# Mutating a nanobody against a tail assembly chaperone

The surface this nanobody covered on its target, a tail assembly chaperone, was built mostly from helices, with a short connecting loop and the chain's C-terminal tail alongside. It offered a mixture of hydrophobic, polar and charged side chains.

The target sequence was: MADKPNVQLNLANLRKEVKKAEVLKMAVSGSKVITFPDIHAMESTKAEEIFAKLNQNSTNWTFIAKWLSAEDVQLLKAEKLSVIELEIVIKRALGYYEGVYGNAGEDTASAS

The starting nanobody, 125 residues long, was: QVQLQESGGGLVQPGGSLRLSCAASGFMFSYFTMSWVRQAPGEGREWVSYIRPFGDRTYYADSVKGRFTIARDNVKNTLYLLMDSLKSDDTAVYYCARPKSFFRSKSRNESRLVWGQGTQVTVSS

Co-folded model of the target and the binder:
Amino acid sequence: MADKPNVQLNLANLRKEVKKAEVLKMAVSGSKVITFPDIHAMESTKAEEIFAKLNQNSTNWTFIAKWLSAEDVQLLKAEKLSVIELEIVIKRALGYYEGVYGNAGEDTASAS
Amino acid sequence: QVQLQESGGGLVQPGGSLRLSCAASGFMFSYFTMSWVRQAPGEGREWVSYIRPFGDRTYYADSVKGRFTIARDNVKNTLYLLMDSLKSDDTAVYYCARPKSFFRSKSRNESRLVWGQGTQVTVSS
């Protein structure tokens, strides 16, 4: 009778430990809603591709096209946002998920 | 390719002031938390300050709090450090820094930062 190998981790149990963020949704014109997918909940190789666009000299629309669904990209383009408005949207959307996942390990001194 | 170029260092007397600048290119600057780190002669690197992407939240090491002000201009892709009431203890090479990864955008750990070449600040009577 062959013994099963000892394991120290069980992937199914580790998946149960994952906290889910509420997915960020933004109301736009015409009673429509766009979704900013939770990059941290994506398959990791896809998430890495999306975050890599921030580390490159990419345009805002190149980054958005990698992050959002094609349908939601078109809805967002139809809003005809200014450069400043688009940057605020992106910063708020990134900041939302950073607040859920990123701030727990923050090494901070004091606020100014 | 990420580039960070510091300038504005120099020799000042105690109690004096300096403004450091850091020109950033090669990445989407306005979305990153940015930091200042310094290294005094014969010492390890010391985190000084960081600023959030909107510029509305700033954080300081206790050793500089109340004397230094971090700021950013997201149109010019430039980070600033306004240093007032300088002391001899502030003598160091000052580095502009950015997180290596967006995941750890607020890290003070030097191994998780990308740095520039630095600018020398010397406070001497």

Every structure and every change in binding here came from computer prediction, with nothing measured at the bench. Residues are numbered sequentially along each chain, without an antibody numbering scheme. Each mutant was made from the best design up to that point, the reference, and compared with it.

## F27E/R104G/K106L

We begin with F27E/R104G/K106L, which was far less likely to bind than the starting design, by the model. In the reference, Phe27 of CDR1 rested against target Asn55. Over in CDR3, Lys106 lay against target Asn103, while Arg104 only grazed target Gly105.

The mutant could not be placed reliably on the target, so there were no new contacts to inspect. Exchanging an aromatic ring for a carboxylate may have cost packing, and glycine may have loosened CDR3, but the mutations were not tested separately.

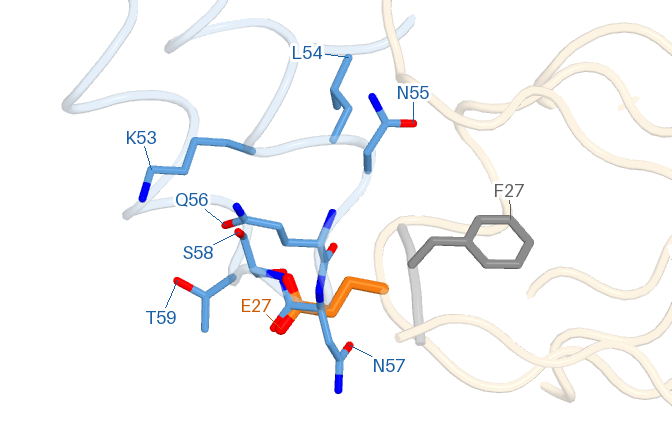
F27E, with the mutant laid onto the reference pose, showing the old side chain in gray, the new one in orange and target residues, including Leu54, Asn55 and Gln56, in blue. These views use one predicted model apiece and draw its polar contacts as dashes; the text follows the consensus of the predictions, so the two can differ.

## M28T

With M28T, the modelled interface deteriorated sharply. Met28, in CDR1, had laid its side chain against target Leu54 and Ser58, and its backbone had formed a hydrogen bond with the backbone of that same leucine.

The threonine mutant had no trustworthy bound structure. Threonine is short and branches close to the main chain, so it probably could not cover the surface that methionine had reached.

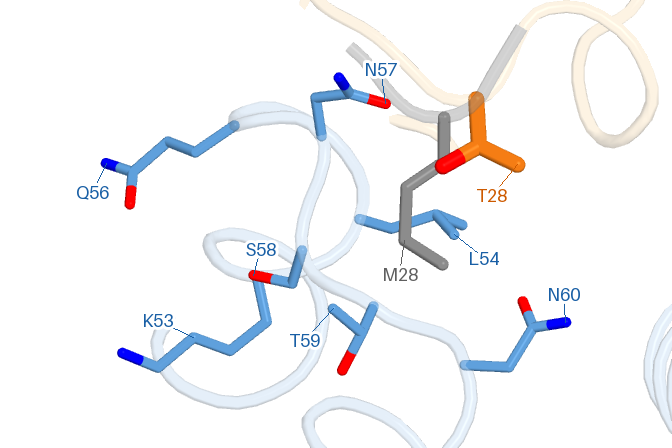
M28T beside target Leu54, Gln56, Ser58 and Asn60.

## M28N

The predicted effect of M28N, at the same position, was strongly negative, and the binding geometry was left unresolved. Asparagine can in principle make the same backbone hydrogen bond as methionine. That pointed to the side chain: a short polar amide was presumably a poor substitute for a nonpolar chain against target Leu54.

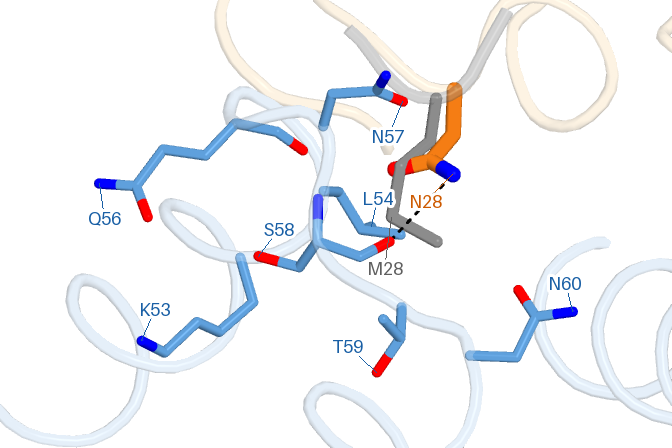
M28N next to the target stretch from Lys53 to Asn60.

## M28Y

M28Y made the nanobody much less likely to bind, by the model, and gave no dependable placement. Tyrosine has plenty of nonpolar surface, so a lack of bulk could not explain all three substitutions. A reading that fitted them all was that the space by target Leu54 and Ser58 suited a slender, flexible, nonpolar side chain. The binder kept Met28.

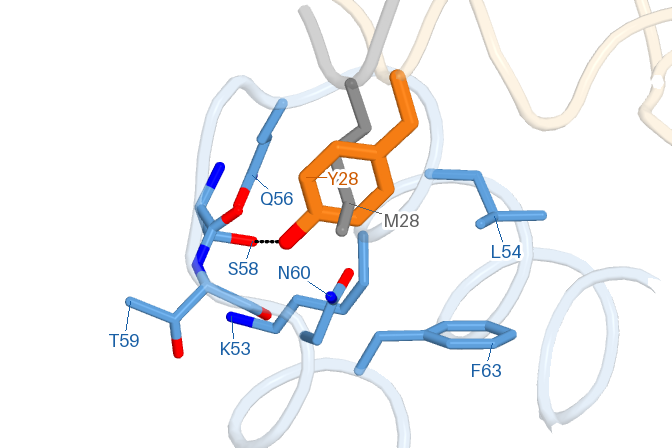
M28Y with target Leu54, Ser58, Asn60 and Phe63.

## Y50I

In CDR2, Y50I left the modelled interface about as good as before. Tyr50 had only brushed target Asp107, and isoleucine made no consistent contact with the target.

Elsewhere, binder Met28 picked up target Asn57 and binder Arg112 formed a salt bridge with target Glu106, while binder Tyr60 lost its contact with target Ser112. These shifts brought no net advantage, and the starting design remained the reference.

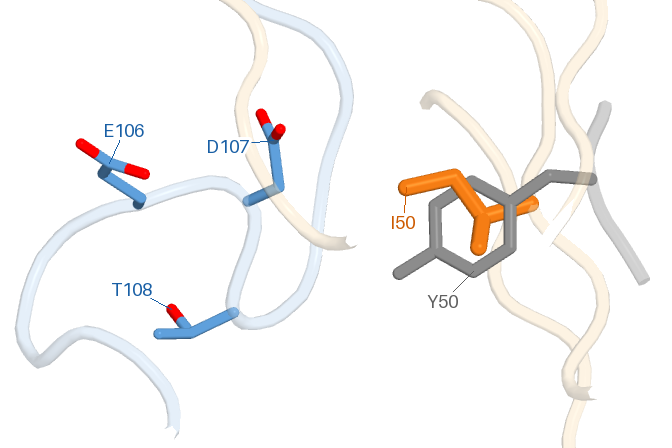
Y50I near Glu106, Asp107 and Thr108 of the target's tail.

## K106S

The predicted effect of K106S was neutral. The CDR3 lysine had leaned on target Asn103, whereas serine just skimmed target Glu98, Glu106 and Asp107. The long, positively charged side chain therefore seemed dispensable in this background, although removing it earned nothing, and the mutation was not kept.

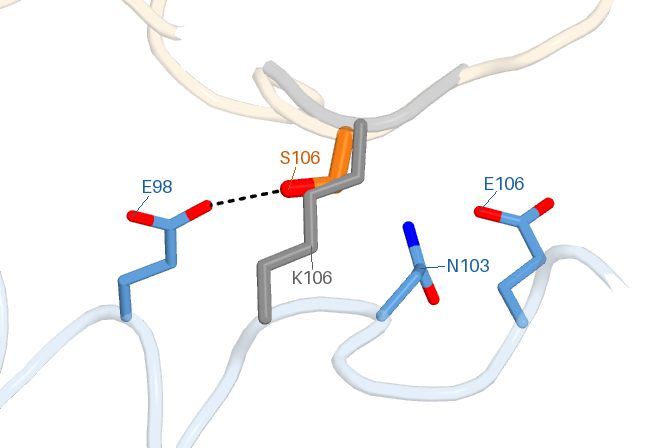
K106S with target Glu98, Asn103 and Glu106.

## Y31R

Back in CDR1, Y31R caused a severe deterioration of the modelled interface. Consider what Tyr31 had been doing. Its ring sat among target Leu54, Ile90, Lys91 and Leu94, and it also hydrogen-bonded to target Asn60.

No convincing complex emerged with arginine. It probably suited this site badly because it brought a positive charge into a largely hydrophobic patch, right beside a target lysine.

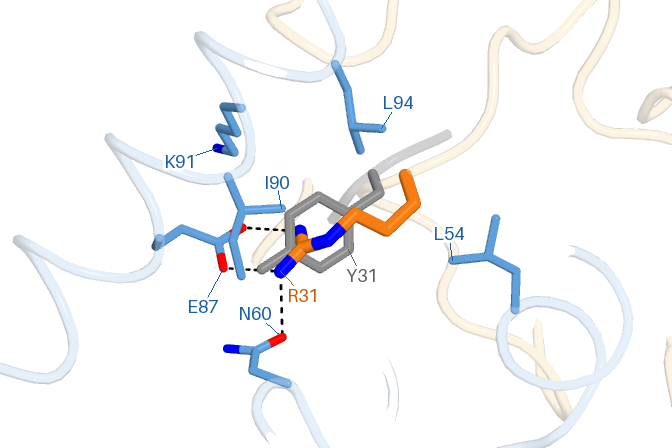
Y31R among target Leu54, Asn60, Ile90, Lys91 and Leu94.

## Y31V

The Y31V mutant was far less likely to bind, by the model, and its position on the target was uncertain. Valine is hydrophobic, but it lacks both the reach of the tyrosine ring and its hydroxyl. Taken with the arginine result, this suggested that neither length nor hydrophobicity alone was enough at this site.

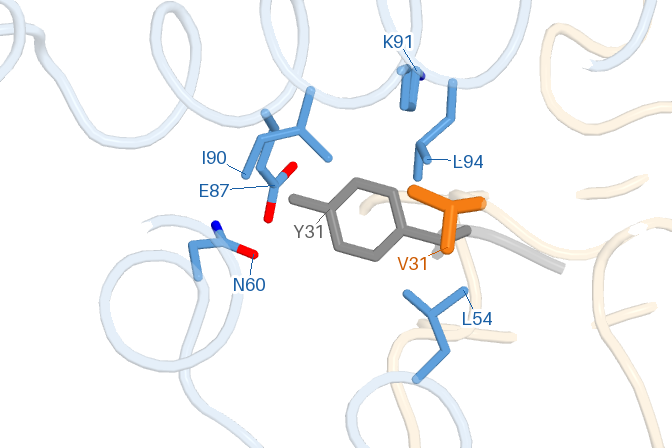
Y31V facing target Leu54, Asn60, Ile90 and Leu94.

## F32Y/Y50F/R52W

For F32Y/Y50F/R52W, the predicted effect was large and negative. In the reference, binder Phe32 touched target Leu54, binder Tyr50 lay at the fringe by target Asp107, and Arg52 of CDR2 formed a salt bridge with target Glu98.

The mutant yielded no reliable arrangement. Tryptophan could not have kept the salt bridge, and the added hydroxyl at position 32 may have been unwelcome beside a leucine. Position 50 had already tolerated isoleucine, making it the weakest suspect, but no single mutation could be blamed.

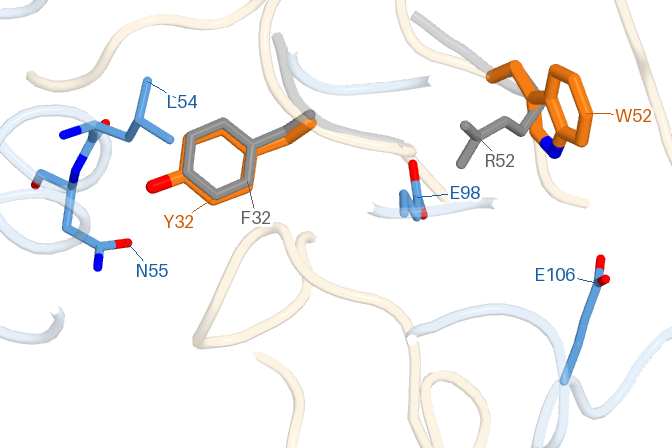
R52W and F32Y, with the mutant laid onto the reference pose, near target Leu54, Asn55, Glu98 and Glu106.

## R98H/F102W/S105R

The CDR3 mutant R98H/F102W/S105R was about as likely to bind as the reference, by the model. Binder Arg98 had hydrogen-bonded to target Asn55, which histidine scarcely reached. Tryptophan at 102 kept the phenylalanine's contacts with target Leu54 and Leu94 but lost the one with target Phe51.

Meanwhile, arginine at 105 replaced serine's hydrogen bond to target Glu98 with a salt bridge and side-chain packing, and binder Gly26 gained a backbone hydrogen bond with target Asn57. Gains and losses may have cancelled, or each may have mattered little. The reference stayed as it was.

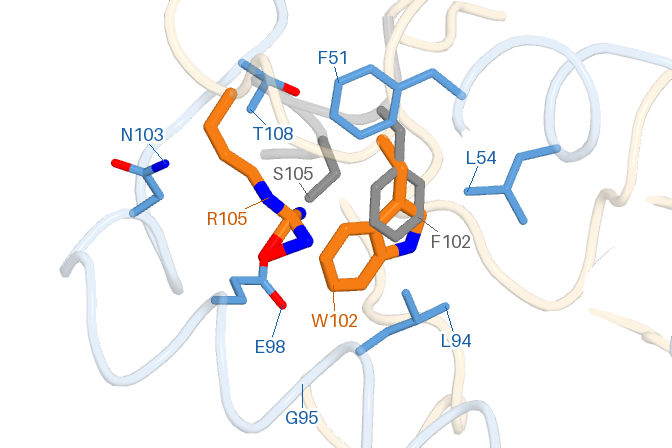
F102W and S105R with target Phe51, Leu54, Leu94 and Glu98.

## S105N

S105N had no appreciable predicted effect. Serine had hydrogen-bonded to target Glu98, and asparagine did the same. Both are small polar residues that can donate a hydrogen bond to a carboxylate, which probably made them interchangeable here. The binder retained its serine.

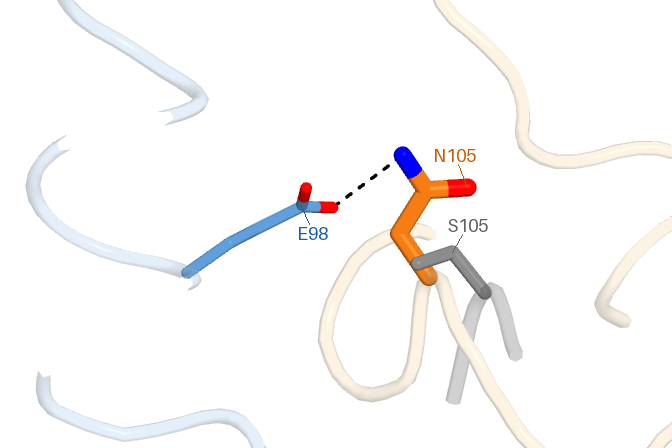
S105N beside target Glu98.

## M28L/F54D/F102P

The modelled interface deteriorated with M28L/F54D/F102P, and the nanobody's placement became doubtful. This mutant altered a hydrophobic contact in every CDR. Met28 had covered target Leu54 and Ser58, Phe54 had lain along target Ile88, Lys91 and Arg92, and Phe102 had met target Phe51, Leu54 and Leu94.

Aspartate removed an aromatic surface, proline may have distorted CDR3, and branched leucine may have fitted differently from methionine. Their separate contributions remained unknown, and none was carried forward.

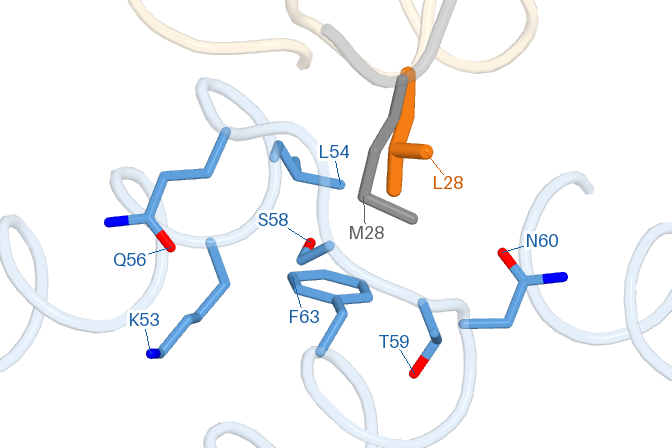
M28L near target Leu54, Ser58, Asn60 and Phe63.

## S30I

With S30I, in CDR1, the modelled interface improved. Ser30 had made only glancing contact with target Glu87 and Lys91, whereas isoleucine settled against Glu87. A glutamate carries methylene groups beneath its charge, and the larger nonpolar side chain plausibly made use of them.

Elsewhere, binder Trp47 gained contact with target Ser110, while binder Phe54 let go of target Ile88 and binder Tyr60 of target Ser112. This mutant became the reference.

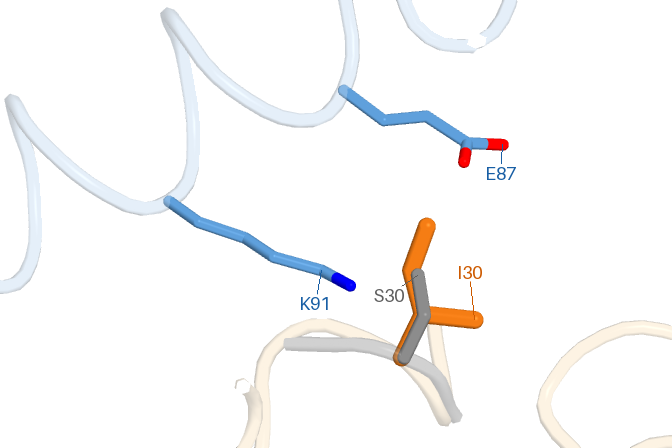
S30I with target Glu87 and Lys91.

## P53A/F102V/L113Y

Added on top of S30I, P53A/F102V/L113Y made binding more likely, by the model. In this reference, binder Phe102 contacted target Leu54 and Leu94; the smaller valine sat against target Phe51 and Leu54. Binder position 53 only grazed target Lys91 as either proline or alanine, and position 113 made no lasting target contact before or after.

Next to the new alanine, binder Phe54 gained target Leu94 and Gly95. Binder Gly26 also made a backbone hydrogen bond to target Asn57, while binder Met28 lost one to target Gln56 and binder Trp47 left target Ser110. The loops may have reseated themselves, but the contacts did not reveal which mutation helped. All three passed into the new reference.

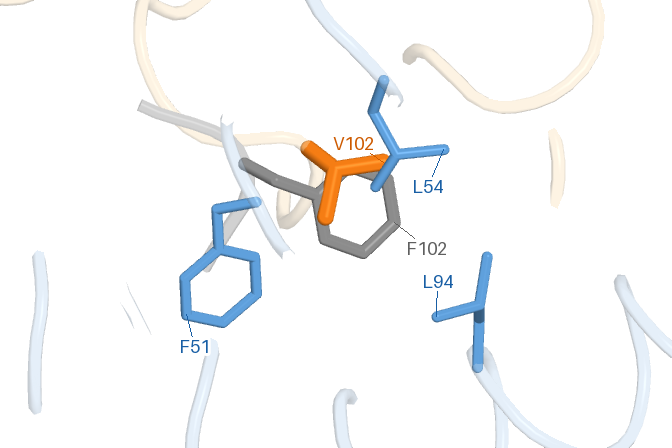
F102V with target Phe51, Leu54 and Leu94.

## Y31R/R112S

In that background, Y31R/R112S had a strongly negative predicted effect. Binder Tyr31 had still been nestled among target Leu54, Ile90, Lys91 and Leu94, with its hydrogen bond to target Asn60, whereas Arg112 of CDR3 had no persistent partner on the target.

The mutant gave no credible complex and was set aside. Since Y31R alone had been very damaging earlier, it was the likelier cause, although a contribution from R112S could not be excluded.

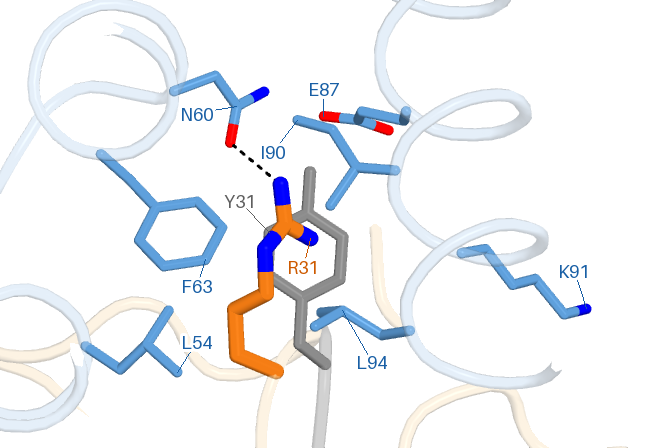
Y31R surrounded by target Leu54, Asn60, Phe63, Ile90, Lys91 and Leu94.

## S101D/K106R

The CDR3 pair S101D/K106R improved the modelled interface. Ser101 had made no regular contact, but aspartate formed a hydrogen bond with target His40. Arginine at 106 kept the lysine's contact with target Asn103, reached target Thr108, and made a backbone hydrogen bond with target Gly102.

Further off, binder Thr33 gained a hydrogen bond to target Glu98, and binder Tyr31 added packing against target Asn60. Binder Phe54 traded target Leu94 and Gly95 for Arg92, and binder Gly26 lost its bond to target Asn57. The pair may have secured CDR3 at separate points, though neither mutation was tested alone. Both were kept.

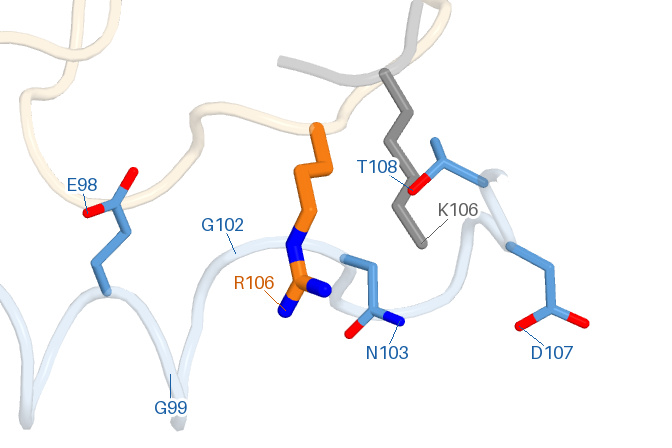
K106R with target Glu98, Gly102, Asn103 and Thr108.

## S30I/P53A/S101D/F102V/K106R/L113Y

That last mutant was the best of the series. It carried S30I, P53A/F102V/L113Y and S101D/K106R, its interface was predicted with confidence, and by the model it was far more likely to bind than the starting nanobody.

Its sequence was: QVQLQESGGGLVQPGGSLRLSCAASGFMFIYFTMSWVRQAPGEGREWVSYIRAFGDRTYYADSVKGRFTIARDNVKNTLYLLMDSLKSDDTAVYYCARPKDVFRSRSRNESRYVWGQGTQVTVSS

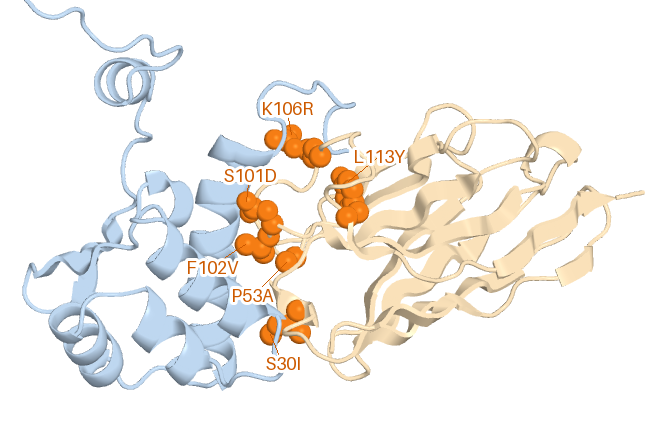
The whole final complex, with the target in pale blue, the binder in pale orange and the side chains that differ from the start as orange spheres.

## What the predictions favored

So what did this target want from a binder? Above all, the predictions favored hydrophobic cover around target Leu54 and Leu94. In CDR1, that meant a flexible methionine at 28 and a tyrosine at 31 that also bonded to target Asn60. Binder Phe27 and Phe32 flanked them, and a nonpolar Ile30 extended the contact to target Glu87. In CDR3, Phe103 spread across target Ile39, His40, Phe51, Leu94, Tyr97 and Glu98, though it was never mutated. Binder position 102 accepted hydrophobic residues of quite different sizes, in combination with other mutations.

Around that core, the favored design matched the target's polar groups. Binder Arg52, Thr33 and Ser105 offered a positive charge and hydrogen bonds to target Glu98. Binder Arg98 bonded to target Asn55, binder Asp101 to target His40, and binder Arg106 lay against the start of the target's tail. Binder positions 50, 105 and 106 allowed some variation.

The predictions argued most clearly against short polar residues or a bulky ring at binder position 28, and against a positive charge or a small side chain at 31. With less certainty, because those mutations came in groups, they also argued against turning binder Phe27 or Phe54 into acids, or giving up the salt bridge from binder Arg52 to target Glu98.